A binder to this site on the Nocardia DUF4254 domain-containing protein has to satisfy two kinds of chemistry at once. The surface is mostly helical, and it sets tryptophan, tyrosine and leucine side chains close to acidic and basic ones. Covering nonpolar groups is generally favorable, whereas taking water from a charge is costly unless a partner replaces it.

The target sequence is: MTTGQLPAKHQVLQACRGDHPEDNPLLRCAHELTTLHERRISADRRSADEIDALRASLVRDIDRWITVQLPPAHGAAHVHTETVGAVIDRLAQFTANAYAALASASEWDLWDAWQRLAELAVGYDDLAAEVCAGVRRLPGAS

The starting binder is an antibody Fv: VH: QITLKESGPTLVKPTQTLTLTCTFSGFSLDTSDMVSSWIRQPPGKALEWLALIYSNDSKGNNPSLKSRLTVTKDTSKNQVVLTMTNMDPVDTATYYCARRRLLRSPDYWGQGTLVTVSS VL: DIQMTQSPSSLSTSVGDRVTITCRASQGLVIFLAWYQQKPGKAPKLLIYEDVTLQSGVASRFSGSGSGTDFTFTISSLQPEDVATYFCQQLDLFSETFGQGTKLEIK

This is the structural model for those sequences.
């Protein structure tokens, strides 16, 4: 049993781009998810389906690890609409989209990806703090 | 080994246009997530960000100086160029170029070049 | 465009004291913040990047914290060689705004 803490947004974003992904299972999955999203951008239909299955498995791995790491939520805790794994998957997607926008020369796509990444990253820190304190319940927790 | 070197005039008269060049060595400006920046510092004063340019030519400018600044790059020469019009003695400063990658902090700075604006 | 307000503008304290410097962003979209040390006549030296990460070779008495709009830089035990001006810098898509700096002196 490790601490009742989740990685902060700066650690997740570092992991998404390949820095420090071996530090824990969440960060390893974040890196792998970002790599899958990069491949998905130009994938055909069959490859995209295979990538989505791998992403779903990584999301489940994150959520299982979190269940082991965190204390039970308080009885009055609010239920959050997405799992942490789903939020990490979206951070990885927005990271991949920002890099793709630079390569494809779309300034609007770059601005859009950046705005979504920044908003979600700050929101993730809030979610992580509340989940770790037991005041926020994740979907599917018993 | 990655290095950045600022070059250009060290003395400029008021109203003239300043052109500074940053030359990169050991690294290509064609790298897709590259960001190049210009920063200045008047003697004894705070650092002031001037402009940035992405590998895809997207640009940002300090709003207070926007009408006076142009930043461009020449990937064949591995150079980034800053042009600043209508120089005034208050623009006397050390001018730096720097680089970073997208979603990362500046990892390389040039040594800086002092530009003095006087008659 | 994000403005960074740094405080205090100057600070005088004793060797061994804890030093705290803050930066506040005008908007809540600062994804990464960096901290620099600059000694007179020298180029700025990066100490902390991406909010909290120590640059290689930087002493462990330096630390960063915060996110969103409020960021804190701390020296846990001030040393004589820490006399310098300290700057924060936000890194946004189209701007890289610096705080105005904090001059740190030893009493």
């Amino acid at each position: 049993m490790t601490t009742g803490q989740l990685p902060a947004k700066h650690q997740v974003l570092q992991a998404c781009r390949g820095d420090h992904p071996e530090d824990n299972p969440l960060l390893r999955c974040a890196h792998e998810l970002t790599t899958l999203h990069e491949r998905r951008i130009s994938a055909d239909r069959r490859s995209a389906d295979e990538i989505d299955a791998l992403r779903a498995s990584l999301v489940r791995d994150i959520d299982r690890w979190i269940t082991v790491q965190l204390p039970p939520a308080h009885g009055a805790a609010h239920v959050h609409t997405e799992t942490v794994g789903a939020v990490i998957d979206r951070l990885a997607q927005f990271t991949a989209n920002a890099y793709a926008a630079l390569a494809s020369a779309s300034e609007w796509d770059l601005w859009d990806a950046w705005q979504r990444l920044a908003e979600l990253a700050v929101g993730y820190d809030d979610l992580a703090a509340e989940v770790c304190a037991g005041v926020r319940r994740l979907p599917g927790a018993s | 080994q990655i290095t950045l070197k600022e070059s250009g005039p060290t003395l400029v008269k008021p109203t003239q246009t300043l052109t500074l060049t940053c030359t990169f060595s050991g690294f290509s400006l064609d790298t897709s997530d590259m960001v190049s920046s210009w920063i200045r510092q008047p003697p004894g004063k705070a650092l002031e960000w001037l402009a940035l340019i992405y590998s895809n030519d997207s640009k940002g400018n300090n709003p207070s100086l926007k009408s006076r600044l142009t930043v461009t790059k020449d990937t064949s020469k591995n150079q980034v160029v800053l042009t600043m019009t209508n120089m005034d003695p208050v623009d006397t400063a050390t001018y730096y170029c720097a680089r970073r990658r997208l979603l990362r902090s500046p990892d390389y700075w040039g040594q800086g070049t002092l530009v003095t604006v006087s008659s | 465009d994000i403005q960074m307000t740094q405080s205090p503008s100057s600070l005088s304290t004793s060797v061994g004291d804890r030093v705290t410097i803050t930066c506040r962003a005008s908007q809540g979209l600062v994804i990464f913040l960096a901290w620099y040390q600059q000694k007179p006549g020298k180029a700025p030296k990066l100490l902390i990047y991406e909010d909290v990460t120590l640059q290689s070779g930087v002493a462990s008495r330096f630390s960063g914290s915060g996110s969103g709009t409020d960021f804190t830089f701390t020296i846990s035990s001030l040393q004589p060689e820490d006399v310098a001006t300290y700057f924060c810098q936000q890194l946004d898509l189209f701007s890289e705004t610096f705080g105005q700096g904090t001059k740190l002196e030893i009493k």

Residues are numbered sequentially along each chain. Binder residues carry the prefix VH or VL, and all others belong to the target. Nothing here is measured in a laboratory: both the structures and the effects of mutations are computed.

The first candidate carries VH N56S in CDR-H2, where the asparagine only grazes target A101 and L102. Grafting it onto the starting design loosens the predicted grip. The serine still grazes target L102, but packing elsewhere against A98, Y99 and L13 is reduced. The slight local contacts do not explain the loss, and the starting design remains the current lead.

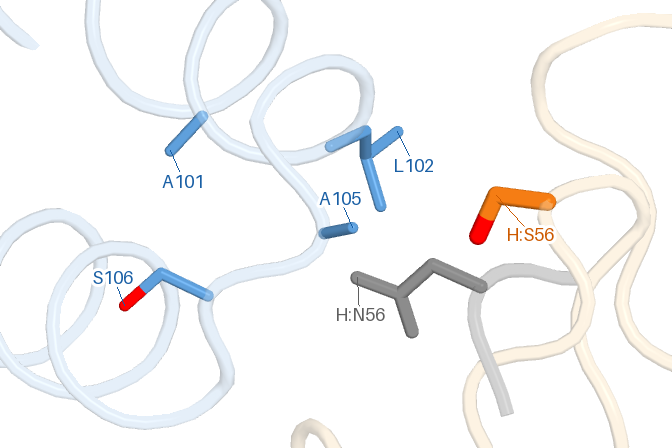
VH N56S beside target A101, L102, A105 and S106, with the old side chain gray, the new one orange and target residues blue. Dashes in these pictures mark polar contacts in a single prediction; the discussion ignores those that don't recur across predictions.

VH S32P alters a CDR-H1 serine that lightly brushes target L102. With this mutation, predicted binding comes out about equal to that of the current lead. Proline makes the same marginal contact, and the loop apparently tolerates its restricted backbone. The serine is retained.

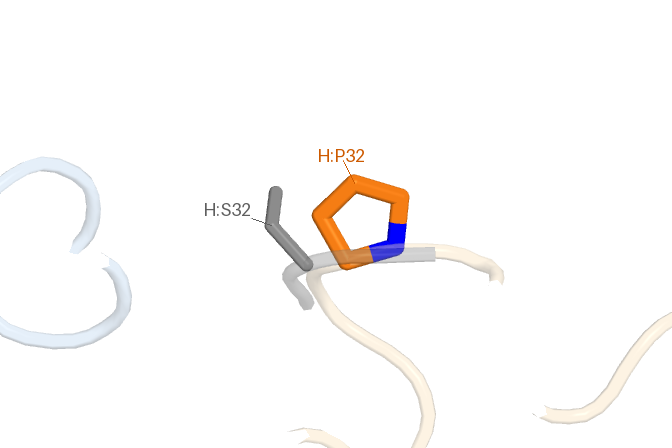
VH S32P, with no target residue near enough to be drawn.

The next candidate combines VH L103I and VL L29I. The CDR-H3 leucine lies against target Y99, W114 and L117 and makes a backbone hydrogen bond to R17, while the CDR-L1 leucine rests on E119. With the pair, the modelled hold loosens, and neither is kept. VH I103 preserves the hydrogen bond but packs only against W114, and VL I29 shifts to V122. Branching nearer the backbone may keep VH I103 from filling its nonpolar recess, although this candidate cannot separate the two mutations.

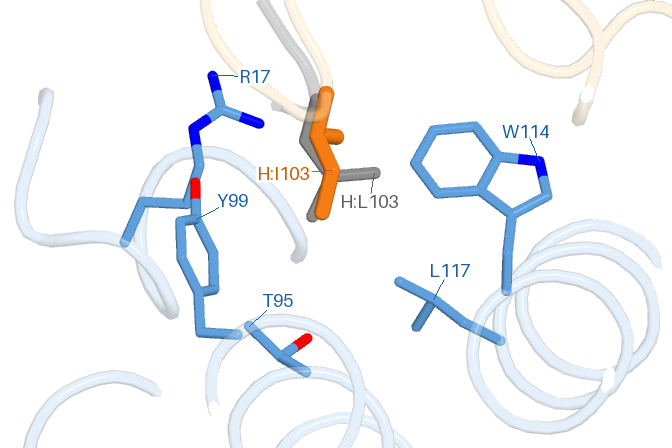
VH L103I among target R17, Y99, W114 and L117.

VL D92K reverses the charge of a CDR-L3 aspartate that hydrogen-bonds to target W114. The mutation weakens predicted binding and is set aside. Lysine finds no lasting partner on the target. The likely reason is that the indole NH of tryptophan needs an acceptor, which a carboxylate supplies and an ammonium group cannot.

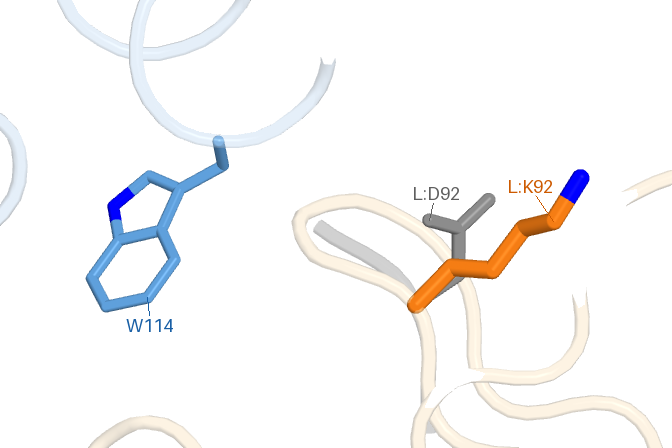
VL D92K beside target W114.

VH S32R and VH Y54E come together, replacing the serine that brushes target L102 and a CDR-H2 tyrosine that packs against it. Grafting both onto the current lead loosens its computed grip, so they are dropped. VH R32 reaches target Y99 and L102, but VH E54 merely skims L110, and VH L102 loses its contacts with A98 and Y99. Exchanging an aromatic ring for a charge beside nonpolar surface is a plausible cause, as is the arginine disturbing CDR-H3.

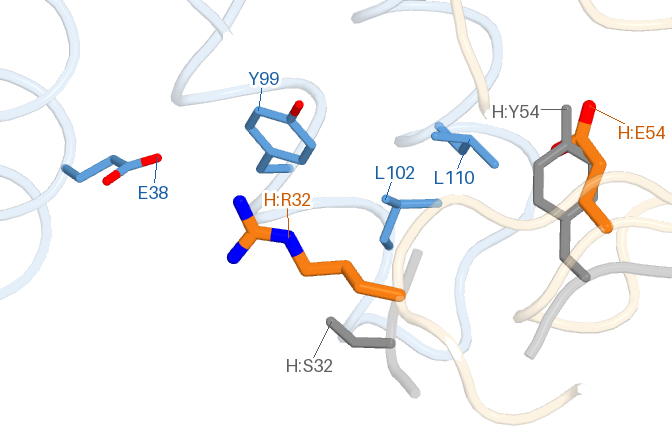
VH S32R and VH Y54E with target E38, Y99, L102 and L110.

VH S58K lengthens a CDR-H2 residue that sits against target E107. With it, predicted binding comes out weaker than for the current lead, which stays in place. The lysine forms no salt bridge with E107 and instead hydrogen-bonds to the backbone of target S104. Contacts with Y99, A98 and K9 lapse elsewhere, suggesting that accommodating the charge shifts the binder.

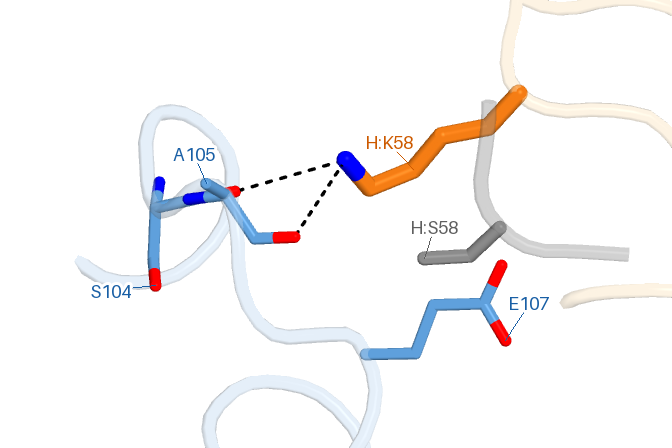
VH S58K near target S104, A105 and E107.

Another candidate pairs VH S58K with VH R104K. The serine touches target E107, and the CDR-H3 arginine forms a salt bridge with D19 while lying against the like-charged R17. With both mutations, the predicted hold loosens, and the current lead stands. VH K104 keeps the salt bridge, and VH K58 meets target S104 and L110, but contacts with A98 and Y99 again fall away. Since VH S58K is unfavorable alone, it may account for this result too.

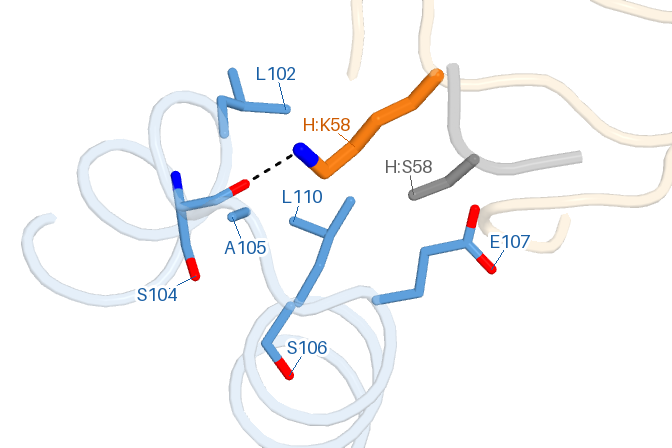
VH S58K with target L102, S104, A105, E107 and L110.

VH S58L replaces the same serine next to target E107. It strengthens predicted binding, and this candidate becomes the current lead. Leucine packs against both A105 and E107. Farther away, VL F32 gains contact with W114 as VL I31 gives up several of its own. Because lysine has the opposite effect, the position probably rewards nonpolar bulk more than length alone.

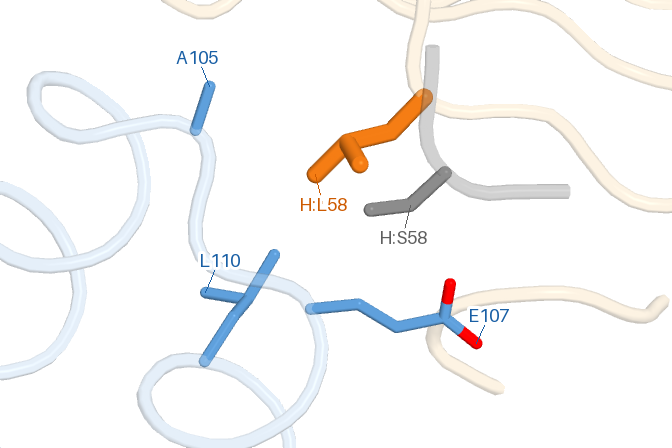
VH S58L beside target A105, E107 and L110.

VL L93V shortens a CDR-L3 leucine that nestles against target L110, W111 and W114. Grafting it onto the current lead improves the modelled grip, and it is carried forward with VH S58L. Valine keeps the same partners, while VH Y54 and VH L58 now reach L110 and VH N56 settles against target L102. The smaller side chain may let neighboring CDR-H2 sit closer.

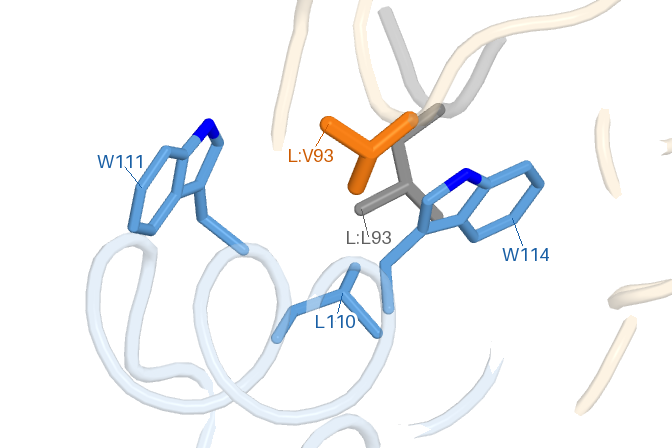
VL L93V against target L110, W111 and W114.

VL V93W and VL F94S change that valine and the adjacent phenylalanine, which now rests on target E107 and L110. With the pair, computed binding comes out level with the current lead, and neither is adopted. Tryptophan covers the valine's partners and adds E107, whereas serine has no persistent contact. A gain at one position may offset a loss at the other, or both may matter little.

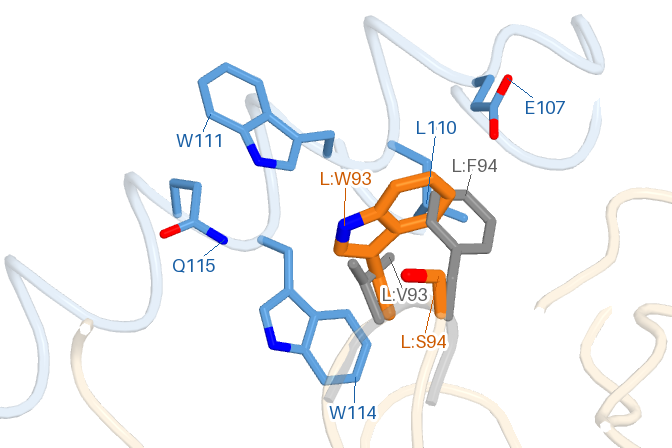
VL V93W and VL F94S with target E107, L110, W111 and W114.

VL L29I now appears alone, replacing the leucine that leans on target E119. With it, the predicted hold is unchanged, and leucine stays. Isoleucine only skims V122, so the E119 contact seems dispensable. This points to VH L103I as the likelier cause of the earlier paired loss, though the background has since changed.

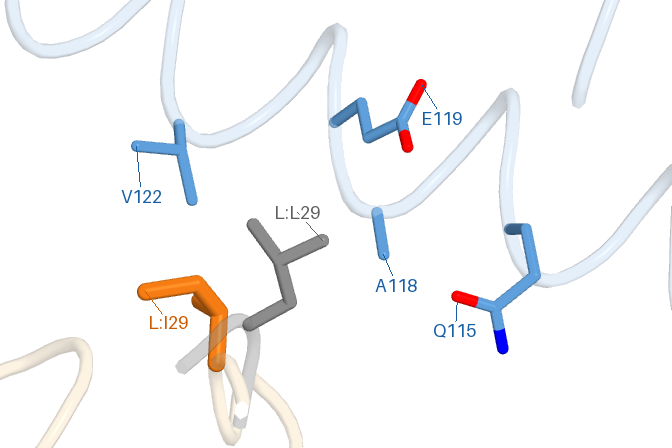
VL L29I near target Q115, A118, E119 and V122.

VH R104S removes the arginine that pairs with target D19 and, in the current lead, both packs against R17 and hydrogen-bonds to its backbone. The mutation leaves predicted binding unchanged and is not taken up. Serine retains only a faint contact with R17. Relief of the repulsion between the arginines may compensate for the lost salt bridge.

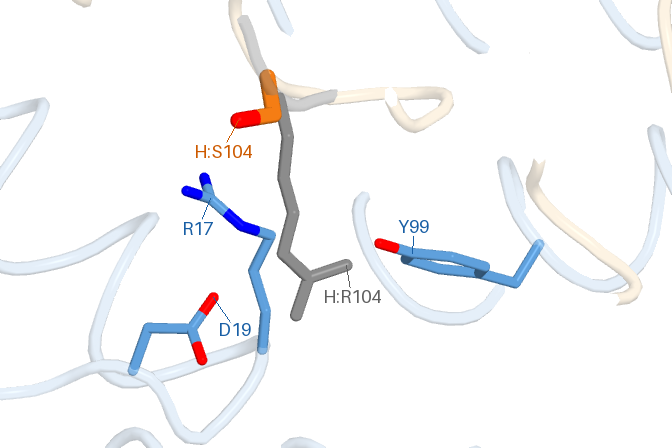
VH R104S with target R17, D19 and Y99.

VL F94W enlarges the ring lying against target E107 and L110. Grafting it onto the current lead leaves the computed grip as it was, so phenylalanine remains. Tryptophan touches the same residues, while some VH packing against L110, W114 and Y99 is lost. The extra ring area apparently finds nothing useful to cover.

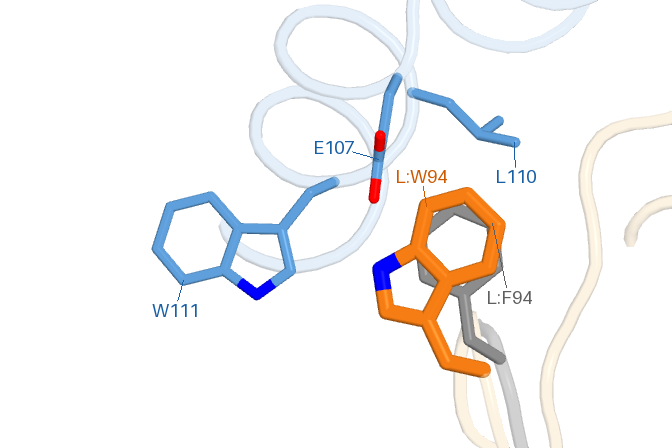
VL F94W beside target E107, L110 and W111.

VL F94K puts a positive charge in place of that same ring beside E107 and L110. With it, predicted binding comes out about equal to that of the current lead, which is retained. Lysine forms a salt bridge with E107 but leaves L110, and VH L58 loses contact with A105 and L110. The ion pair probably repays no more than the cost in desolvation and packing.

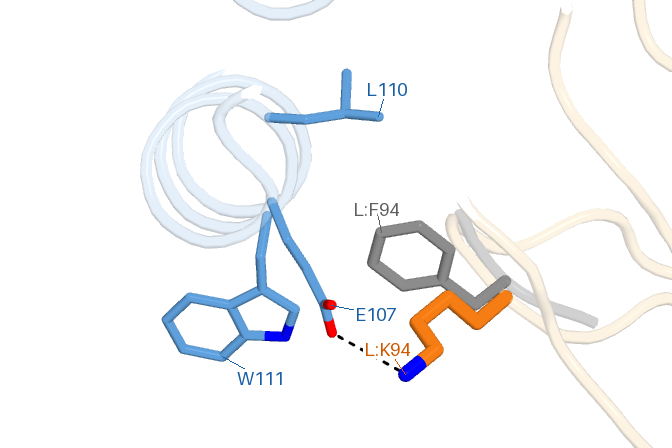
VL F94K beside target E107, L110 and W111.

VH L102Y alters a CDR-H3 leucine surrounded by target A98, Y99, L102 and W114, with a backbone hydrogen bond to Y99. With this mutation, the modelled hold is unchanged, and leucine is kept. Tyrosine preserves those contacts, reaches L110 and hydrogen-bonds to the backbone of A98. However, VH D33 and VH N56 lose their packing, which may cancel the additions.

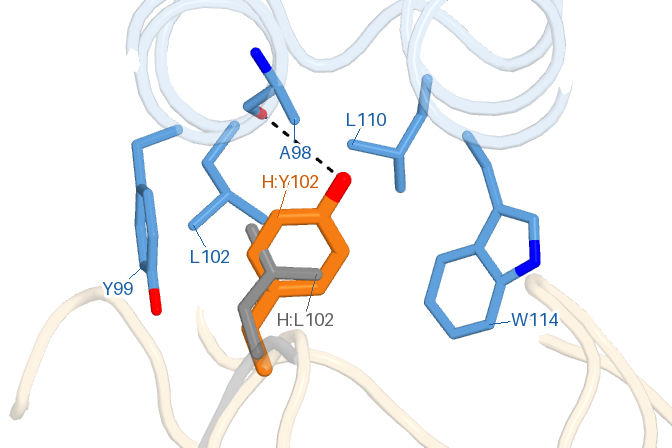
VH L102Y among target A98, Y99, L102, L110 and W114.

VH L103F is combined with VL D51R. The leucine contacts target Y99, W114 and L117 and has a backbone hydrogen bond to R17. The CDR-L2 aspartate forms a salt bridge with K9 and a hydrogen bond with H10. Together the mutations strengthen predicted binding, and both enter the current lead. VH F103 loses the hydrogen bond but extends its packing to R17 and A98. VL R51 gives up the aspartate's interactions and sits near the like-charged K9, while VL E50 and VL V52 gain packing against Q14 and H10. Better filling of the recess by the ring is the likelier source of the gain, but neither mutation is tested alone.

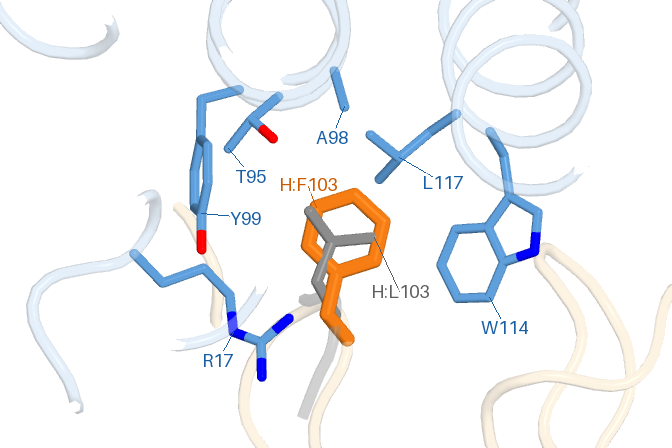
VH L103F among target R17, A98, Y99, W114 and L117.

The best design overall carries VH S58L, VH L103F, VL D51R and VL L93V. It is predicted to bind far better than the start, and its interface is modelled with confidence.

Its sequence is: VH: QITLKESGPTLVKPTQTLTLTCTFSGFSLDTSDMVSSWIRQPPGKALEWLALIYSNDLKGNNPSLKSRLTVTKDTSKNQVVLTMTNMDPVDTATYYCARRRLFRSPDYWGQGTLVTVSS VL: DIQMTQSPSSLSTSVGDRVTITCRASQGLVIFLAWYQQKPGKAPKLLIYERVTLQSGVASRFSGSGSGTDFTFTISSLQPEDVATYFCQQLDVFSETFGQGTKLEIK

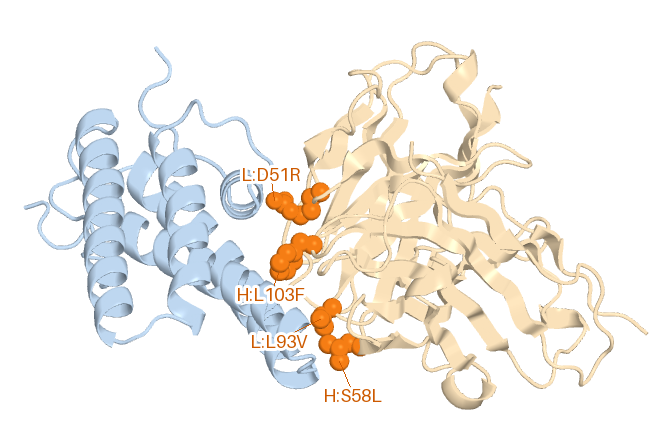
The whole final complex, with the target pale blue, the binder pale orange and side chains that differ from the start as orange spheres.

The predictions favor a binder that closely covers the nonpolar surface formed by target A98, Y99, L102, L110, W111, W114 and L117. CDR-H3 carries the center, with leucine or tyrosine at VH 102 and phenylalanine at VH 103, the latter judged only alongside VL D51R. On the flank, leucine is preferred at VH 58 and valine outperforms leucine at VL 93, although tryptophan also fits there when VL 94 is serine. VH Y54 and VH N56 are best retained.

Among polar contacts, the predictions favor a hydrogen-bond acceptor at VL 92 for target W114. VL E50 and VL T53 engage the region of Q14 and R17, but their importance is untested. VH 104, VL 29 and VL 94 tolerate the single substitutions tried, and salt bridges to D19 or E107 bring no clear predicted advantage. The changes to avoid are lysine at VH 58 or VL 92, serine at VH 56 and, on the less certain evidence of paired mutations, isoleucine at VH 103 and glutamate at VH 54 together with arginine at VH 32.